The target is a HicB-family antitoxin from a toxin-antitoxin system: MIKSTNIMIISGHPASVVYESEIKAFRGQFLDVNGYCDFVADSIDGLQKEGAISLTEFIETCVEEGISPFKEEDKLKAFTLRYPAWLEARLNATVAAHAISKNQFIVQLLERELVTR

The starting binder is a nanobody of 123 residues: QLQLVESGGGLVQAGGSLRLSCTASGFAFAMGWFRQGPGKEREFVASIRSFGGSTYYADSVKGRFTISRDNAKNTLYLQMNSLKSEDTAVYYCAAGGRGFLPNLDKEKRYSYWGKGTRVTVSS

Modelled complex:
Amino acid sequence: MIKSTNIMIISGHPASVVYESEIKAFRGQFLDVNGYCDFVADSIDGLQKEGAISLTEFIETCVEEGISPFKEEDKLKAFTLRYPAWLEARLNATVAAHAISKNQFIVQLLERELVTR
Amino acid sequence: QLQLVESGGGLVQAGGSLRLSCTASGFAFAMGWFRQGPGKEREFVASIRSFGGSTYYADSVKGRFTISRDNAKNTLYLQMNSLKSEDTAVYYCAAGGRGFLPNLDKEKRYSYWGKGTRVTVSS
Repeated sequence: MIKSTNIMIISGHPASVVYESEIKAFRGQFLDVNGYCDFVADSIDGLQKEGAISLTEFIETCVEEGISPFKEEDKLKAFTLRYPAWLEARLNATVAAHAISKNQFIVQLLERELVTR
Repeated sequence: QLQLVESGGGLVQAGGSLRLSCTASGFAFAMGWFRQGPGKEREFVASIRSFGGSTYYADSVKGRFTISRDNAKNTLYLQMNSLKSEDTAVYYCAAGGRGFLPNLDKEKRYSYWGKGTRVTVSS
């Protein structure tokens, strides 16, 4: 559960808001972006407007640079893995030696074989 | 339109120091310094983000130049130490809009530019 007293939703994206006394204004910062997407205003309506403009410019810049603008959600997929029984002892020994779960080990194997190529 | 006015340029002997200032007419999320020497293309010098204080420097100025910012005054500074003749240039203040990425050494990230202040380093 997220405890939030300073979060606004702007264009469907969460932004944190902090008062900055040096500039006598509020600073917003989007929480789910790959990079820095900040905005400043002195009112709630101003924060909505400036935040929307800042996010639009950020997305356009990301498209130009070929960068995904938003962090990926943690979406997990699942399937049942069935394997020959003779692998069980080796798998258990391996994951114990590395202090990781079977799931973590298998994910690491997939990443090694699918991403680094 | 955000307006930028540089000041602090001048003539200085090699090995000396100089401090440039740039006053902005409003708040900017990132600011930087670029320079153009005689017969050369404009090149990146240094940049800074308004929040978090992240700074970026060209290799040619690392350890000699320090960029800083006063958010309350909308003022950018460049402290230049151990100046060399190759530092002779017109120094431009630049300011970026919202939605910034780590690539603050690129001119295309900056929408607003000052008219420049001349720095001449004599030997």

The site considered on the target has a strand portion (E20, R27 and C37 to V40), a helical face (E50, I53, S54, E57, F58, T61, C62, E64 and E65) and neighboring loop residues (E22, I23, Y36 and I67). Each chain is numbered sequentially, without an antibody numbering scheme. All structures and binding effects here are computed predictions, not experimental measurements.

Each design is made from, and compared with, the best one so far, called the baseline. The first baseline is the starting nanobody, which has no reliably modelled position on the target.

The first design combines F29R, in the binder's first hypervariable loop (CDR1), with F100Y, in the third (CDR3). Neither phenylalanine has assignable contacts. The pair is predicted to be binding-neutral and is not kept. The binder's position remains uncertain, so the added charge and hydroxyl cannot be interpreted structurally.

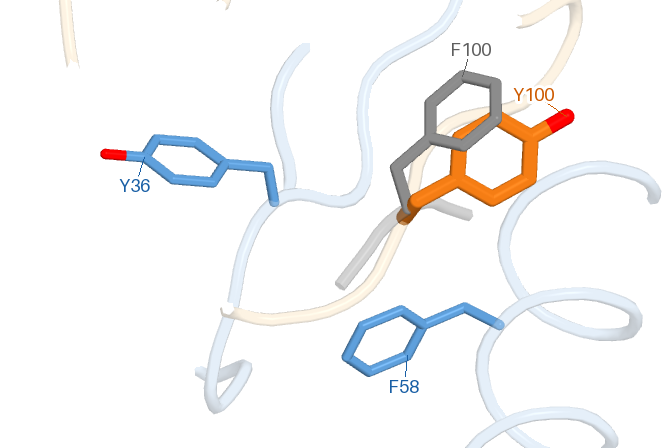
F100Y is shown with target Y36 and F58, with the old side chain in gray, the new one in orange and target residues in blue. Here and below, any dashes link polar atoms that lie close in one sampled model; the text goes by what most predictions agree on, which may be fewer bonds.

G99Q gives a side chain to a CDR3 glycine with no defined partner. Under this change, the interface is expected to become neither stronger nor weaker. The glutamine can be placed against target C37, E57 and F58, but a describable contact need not be an advantage. G99 stays.

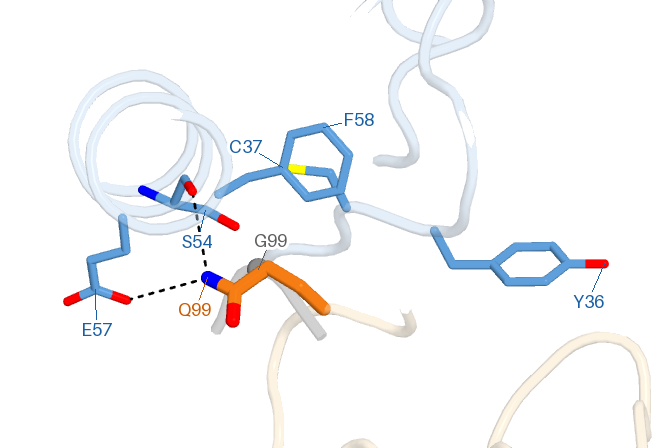
G99Q is shown with target Y36, C37, S54, E57 and F58.

L101Y exchanges a CDR3 leucine, also without defined contacts, for a larger aromatic residue. Taken alone, this variant is predicted to bind about as tightly as the baseline. It settles into no dependable position, and the leucine is retained.

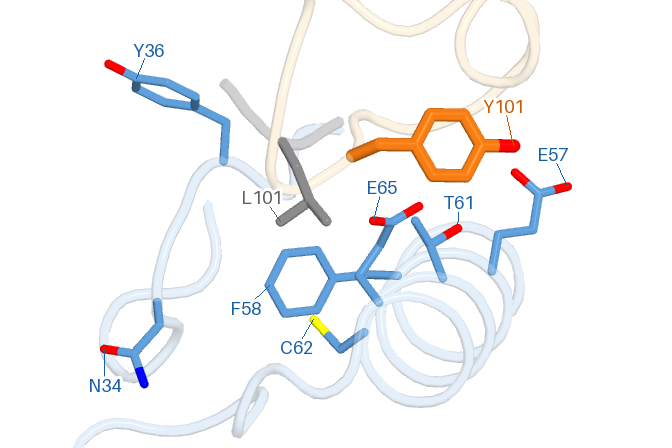
L101Y is shown with target residues including Y36, F58, T61 and E65.

The binder is next altered by F51H, which puts a more polar ring at a CDR2 position whose partners are undefined. Its predicted grip on the target is thereby loosened, and the change is dropped. Lost hydrophobic surface may be responsible, although neither complex is certain enough to show this.

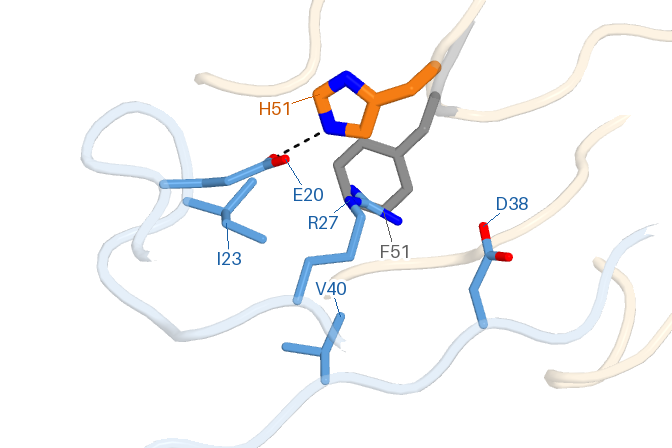
F51H is shown with target E20, I23, R27, D38 and V40.

F51I replaces the same phenylalanine with a branched aliphatic residue. The change is a predicted loss for binding, so F51 remains. There are again no trustworthy contacts, but the result suggests that hydrophobicity alone does not substitute for the ring's size or shape.

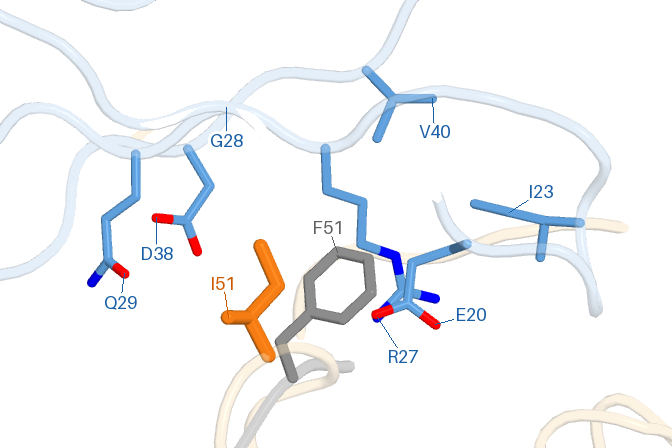
F51I is shown with target residues including E20, I23, R27 and V40.

R49G and R98Y remove arginines from CDR2 and CDR3, neither with an established partner. Under these changes, the modelled interface becomes weaker, and both are discarded. The binder still cannot be placed. Losing positive charge could be unfavorable beside an acidic site, but the two effects cannot be separated.

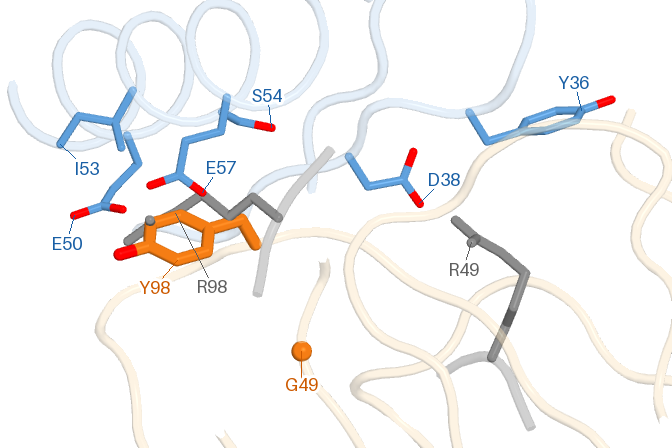
R98Y and R49G are shown with target Y36, D38, E50, I53, S54 and E57.

P102I and D105S replace a proline and an aspartate in CDR3, both with unknown contacts. This variant is predicted to bind more tightly than the baseline, and both changes are carried forward. The binder now takes a defined position, with I102 against target F58 and T61, while S105 makes no lasting contact. Isoleucine plausibly suits this nonpolar patch of helix. Releasing the proline's backbone constraint or removing a negative charge may also contribute.

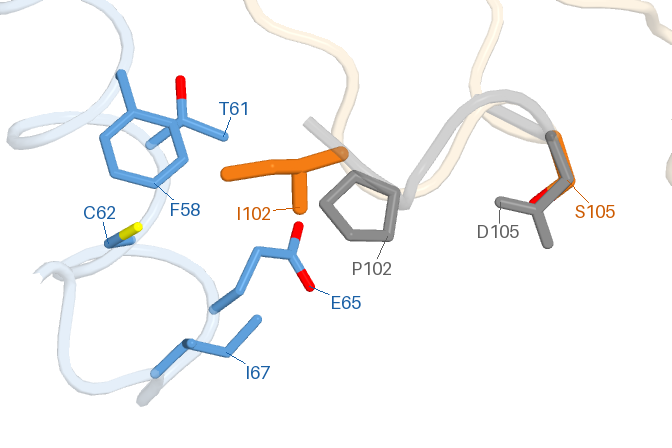
P102I and D105S are shown with target F58, T61, C62, E65 and I67, with the old binder superimposed on the new pose.

The next design joins F27V to K106R. In the baseline, F27 of CDR1 rests on target I23, and K106 of CDR3 forms a salt bridge with target E65. The computed grip stays about as it was, and neither change is adopted. V27 still meets I23, R106 preserves the bridge, and binder F51 also reaches I23. Each replacement appears to do its predecessor's job.

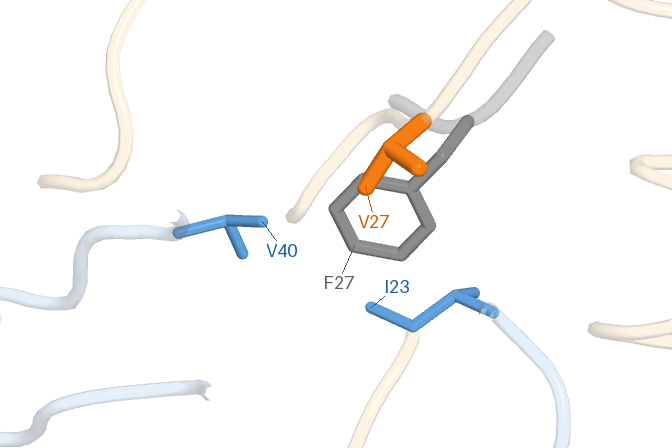
F27V is shown with target I23 and V40.

F27Y alters the same ring on target I23, while K108N replaces a CDR3 lysine paired with target E64. Together they are binding-neutral in the prediction, and the baseline stands. Y27 keeps the I23 contact, N108 has no steady partner, and binder framework residue N71 gains a hydrogen bond to target E22. The lost salt bridge may be worth little, or its loss may be offset.

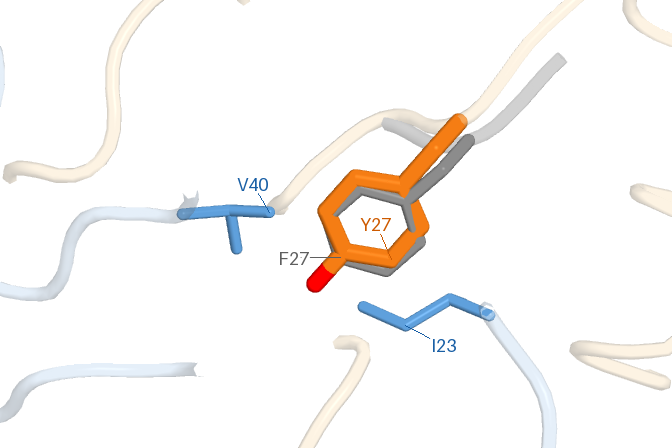
F27Y is shown with target I23 and V40.

G52D and L101P change a CDR2 glycine with no steady contact and a leucine that both lies against target Y36 and shares a backbone hydrogen bond with it. The interface is predicted to become weaker, and the pair is set aside. The binder shifts: P101 meets target T61, binder F100 takes over the Y36 bond, and binder R98 engages target S54. Meanwhile binder G99 loses its backbone bond to target D38, and binder F51 and F100 leave target E20 and E57, respectively. Proline, which restricts the backbone and lacks an amide hydrogen, is a plausible cause, though it is not tested alone.

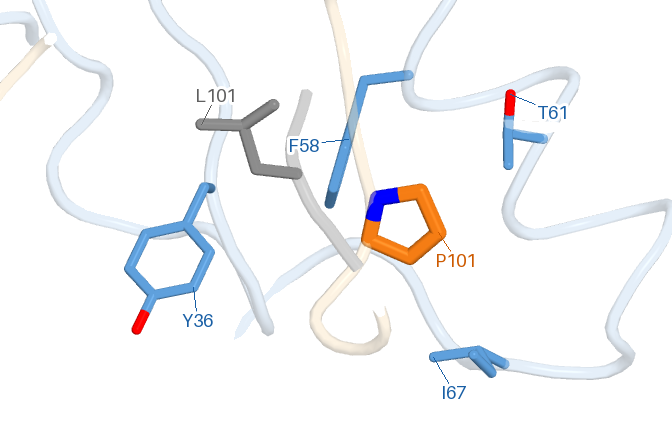
L101P is shown with target Y36, F58, T61 and I67, with the old binder superimposed on the new pose.

S50Y enlarges a CDR2 serine that has no consistent contact with the target. Taken alone, this variant is expected to bind more tightly, and it becomes the baseline. Y50 hydrogen-bonds to target E22 and lies against target I23. Tyrosine probably spans a gap that serine cannot, offering its ring to the nonpolar side chain and its hydroxyl to the carboxylate.

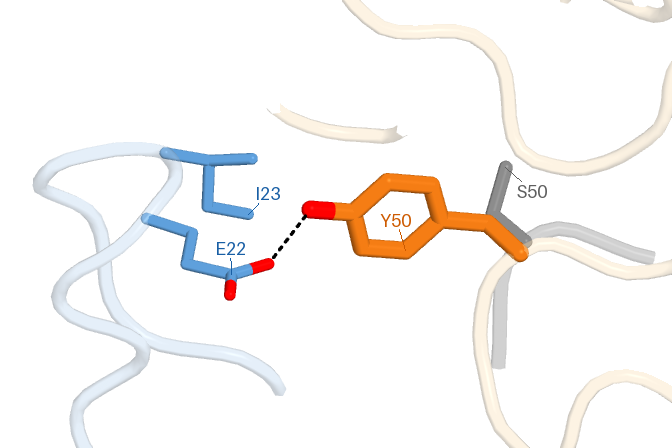
S50Y is shown with target E22 and I23.

The binder is then altered by F51Y, adding a hydroxyl to a ring that now sits against target E20, R27 and V40. Its modelled grip is loosened, and F51 is kept. Y51 touches E20 and R27 but no longer V40. Binder Y50 and L101 also lose their packing on target I23 and Y36, although binder N103 gains a hydrogen bond to target E65. Accommodating the hydroxyl may displace the ring and disturb its neighbors.

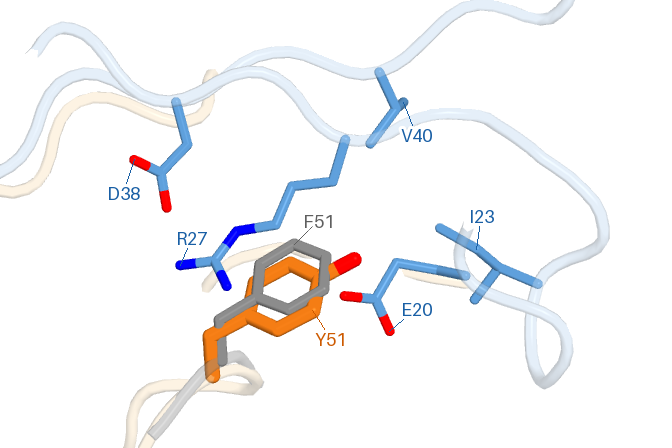
F51Y is shown with target E20, I23, R27, D38 and V40.

F51R puts a flexible, positively charged side chain in place of the same ring beside target E20, R27 and V40. It is a large predicted loss for binding and is rejected. The binder can no longer be placed reliably. Together with the histidine, isoleucine and tyrosine results, this suggests a need for a flat, wholly nonpolar side chain, despite the acidic residues nearby.

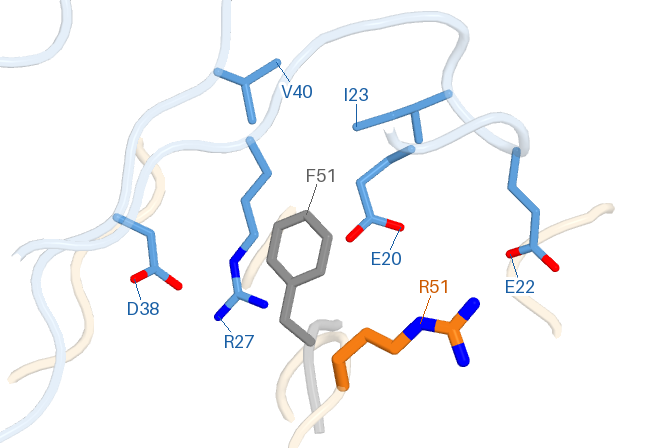
F51R is shown with target E20, E22, I23, R27, D38 and V40, with the variant superimposed on the earlier design's pose.

R49Y is now combined with G52D. Binder R49 leans on target Y36, whereas G52 has no regular partner. Under these changes, the predicted interface becomes stronger, and both enter the baseline. Y49 keeps the Y36 contact and hydrogen-bonds to target D38, while D52 touches Y36 and hydrogen-bonds to it. Elsewhere, binder R98 meets target I53, and binder N103 engages target E65 as K106 and R109 lose their salt bridges to it. The new CDR2 bonds may explain the gain, but neither change can claim it alone. G52D also appeared beside L101P, so a change from an unfavorable pair can still belong to a favorable one.

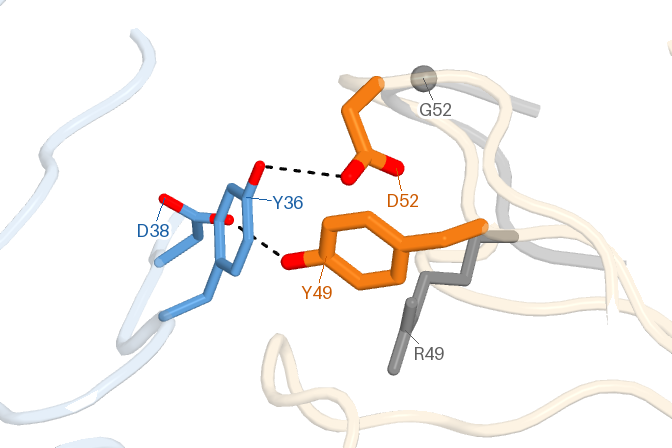
R49Y and G52D are shown with target Y36 and D38.

F27M and L101F replace a ring touching target I23 and V40 and a leucine touching target Y36 and T116. This variant is predicted to bind far less tightly than the baseline and is not kept. M27 retains only I23, and F101 has a backbone hydrogen bond to Y36 in place of the leucine's packing. Binder F51 also loses V40, and at target E65 the binder's K106 bridge returns as N103 withdraws. Poorer packing around V40 and Y36 is a possible reason. Both binder positions tolerated other residues on earlier baselines, so the cost may depend on context.

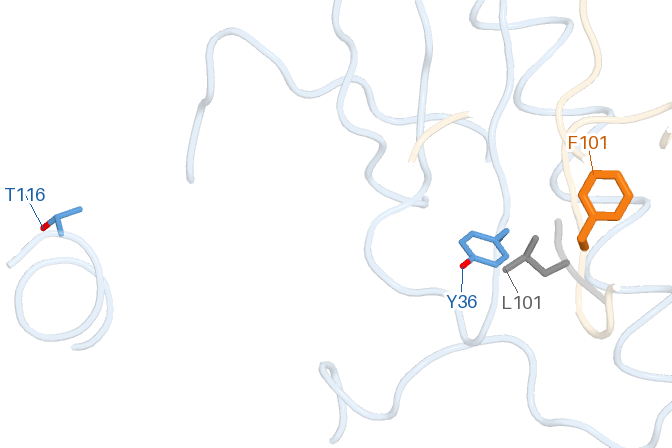
L101F is shown with target Y36 and T116.

The binder is altered by G96A, adding a methyl group near the start of CDR3, where the glycine has no persistent target contact. Its predicted grip is thereby tightened, and the change is carried forward. A96 has no steady contact either, but binder R98 trades its packing on target I53 for a hydrogen bond to target S54. The contacts do not clearly explain the gain. Alanine may favor a useful loop shape by limiting backbone freedom.

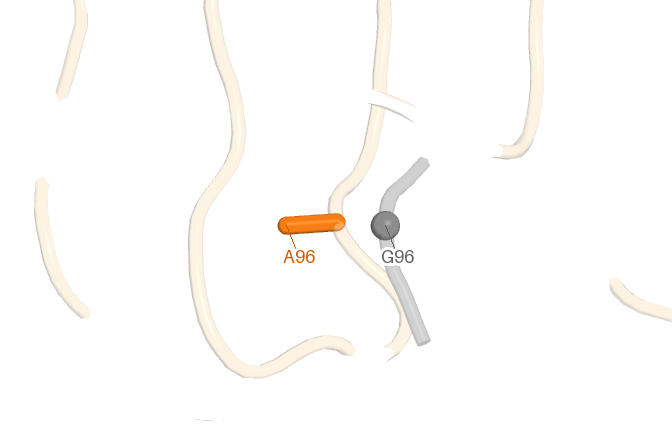
G96A is shown with no target residue near enough to be drawn.

F29V and F100N replace two binder rings with smaller side chains. F29 covers target D38, F39 and V40, and F100 lies among target C37, S54, E57, F58 and T61. The pair is a large computed loss for binding, and both rings are retained. V29 only grazes V40, and N100 meets only F58. Binder F51 loses target D38, while binder R98 gives up its S54 bond and E57 packing for target I53. The smaller residues probably leave much of the surface unfilled, though their shares of the loss are unknown.

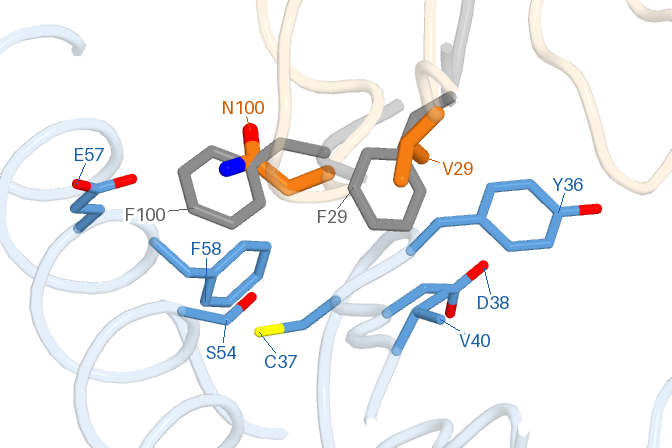
F100N and F29V are shown with target Y36, C37, D38, V40, S54, E57 and F58.

The best design overall carries R49Y, S50Y, G52D, G96A, P102I and D105S. It has a confidently modelled interface and is predicted to bind far better than the starting nanobody.

Its sequence is: QLQLVESGGGLVQAGGSLRLSCTASGFAFAMGWFRQGPGKEREFVASIYYFDGSTYYADSVKGRFTISRDNAKNTLYLQMNSLKSEDTAVYYCAAAGRGFLINLSKEKRYSYWGKGTRVTVSS

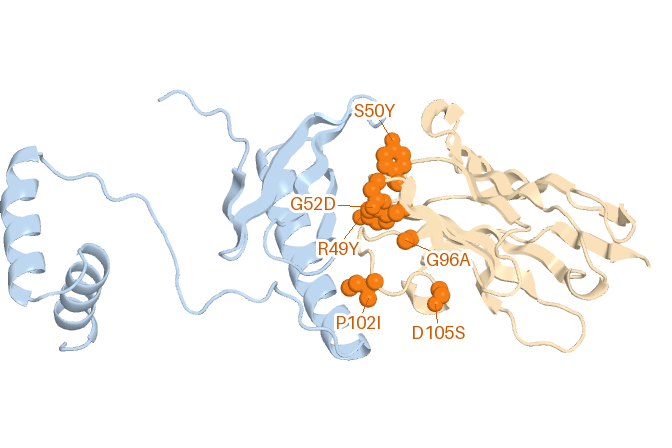
The whole final complex is shown with the target in pale blue, the binder in pale orange and the side chains that differ from the start as orange spheres.

Against this target, the predictions favor a binder that covers both the strands and the helix with nonpolar side chains. On the strand side, binder F27, F29 and F51 gather around target V40, and the evidence for phenylalanine is clearest at position 51. Binder F100 and I102 cover target F58 and T61, while L101 rests on target Y36 and G99 pairs its backbone with target D38.

Around this core, the predictions favor side chains that both pack and hydrogen-bond: tyrosine at binder position 50 for target E22 and I23, and Y49 together with D52 for target Y36 and D38. Alanine is preferred to glycine at binder position 96, apparently indirectly. Positive residues complement the acidic helix, with binder R98 facing target E50 and E57, and binder K106, K108 and R109 facing target E64 and E65, although these latter bridges seem dispensable. The predictions disfavor polar, charged or branched replacements for F51, shrinking F29 and F100 together, and the pairs R49G with R98Y, G52D with L101P, and F27M with L101F.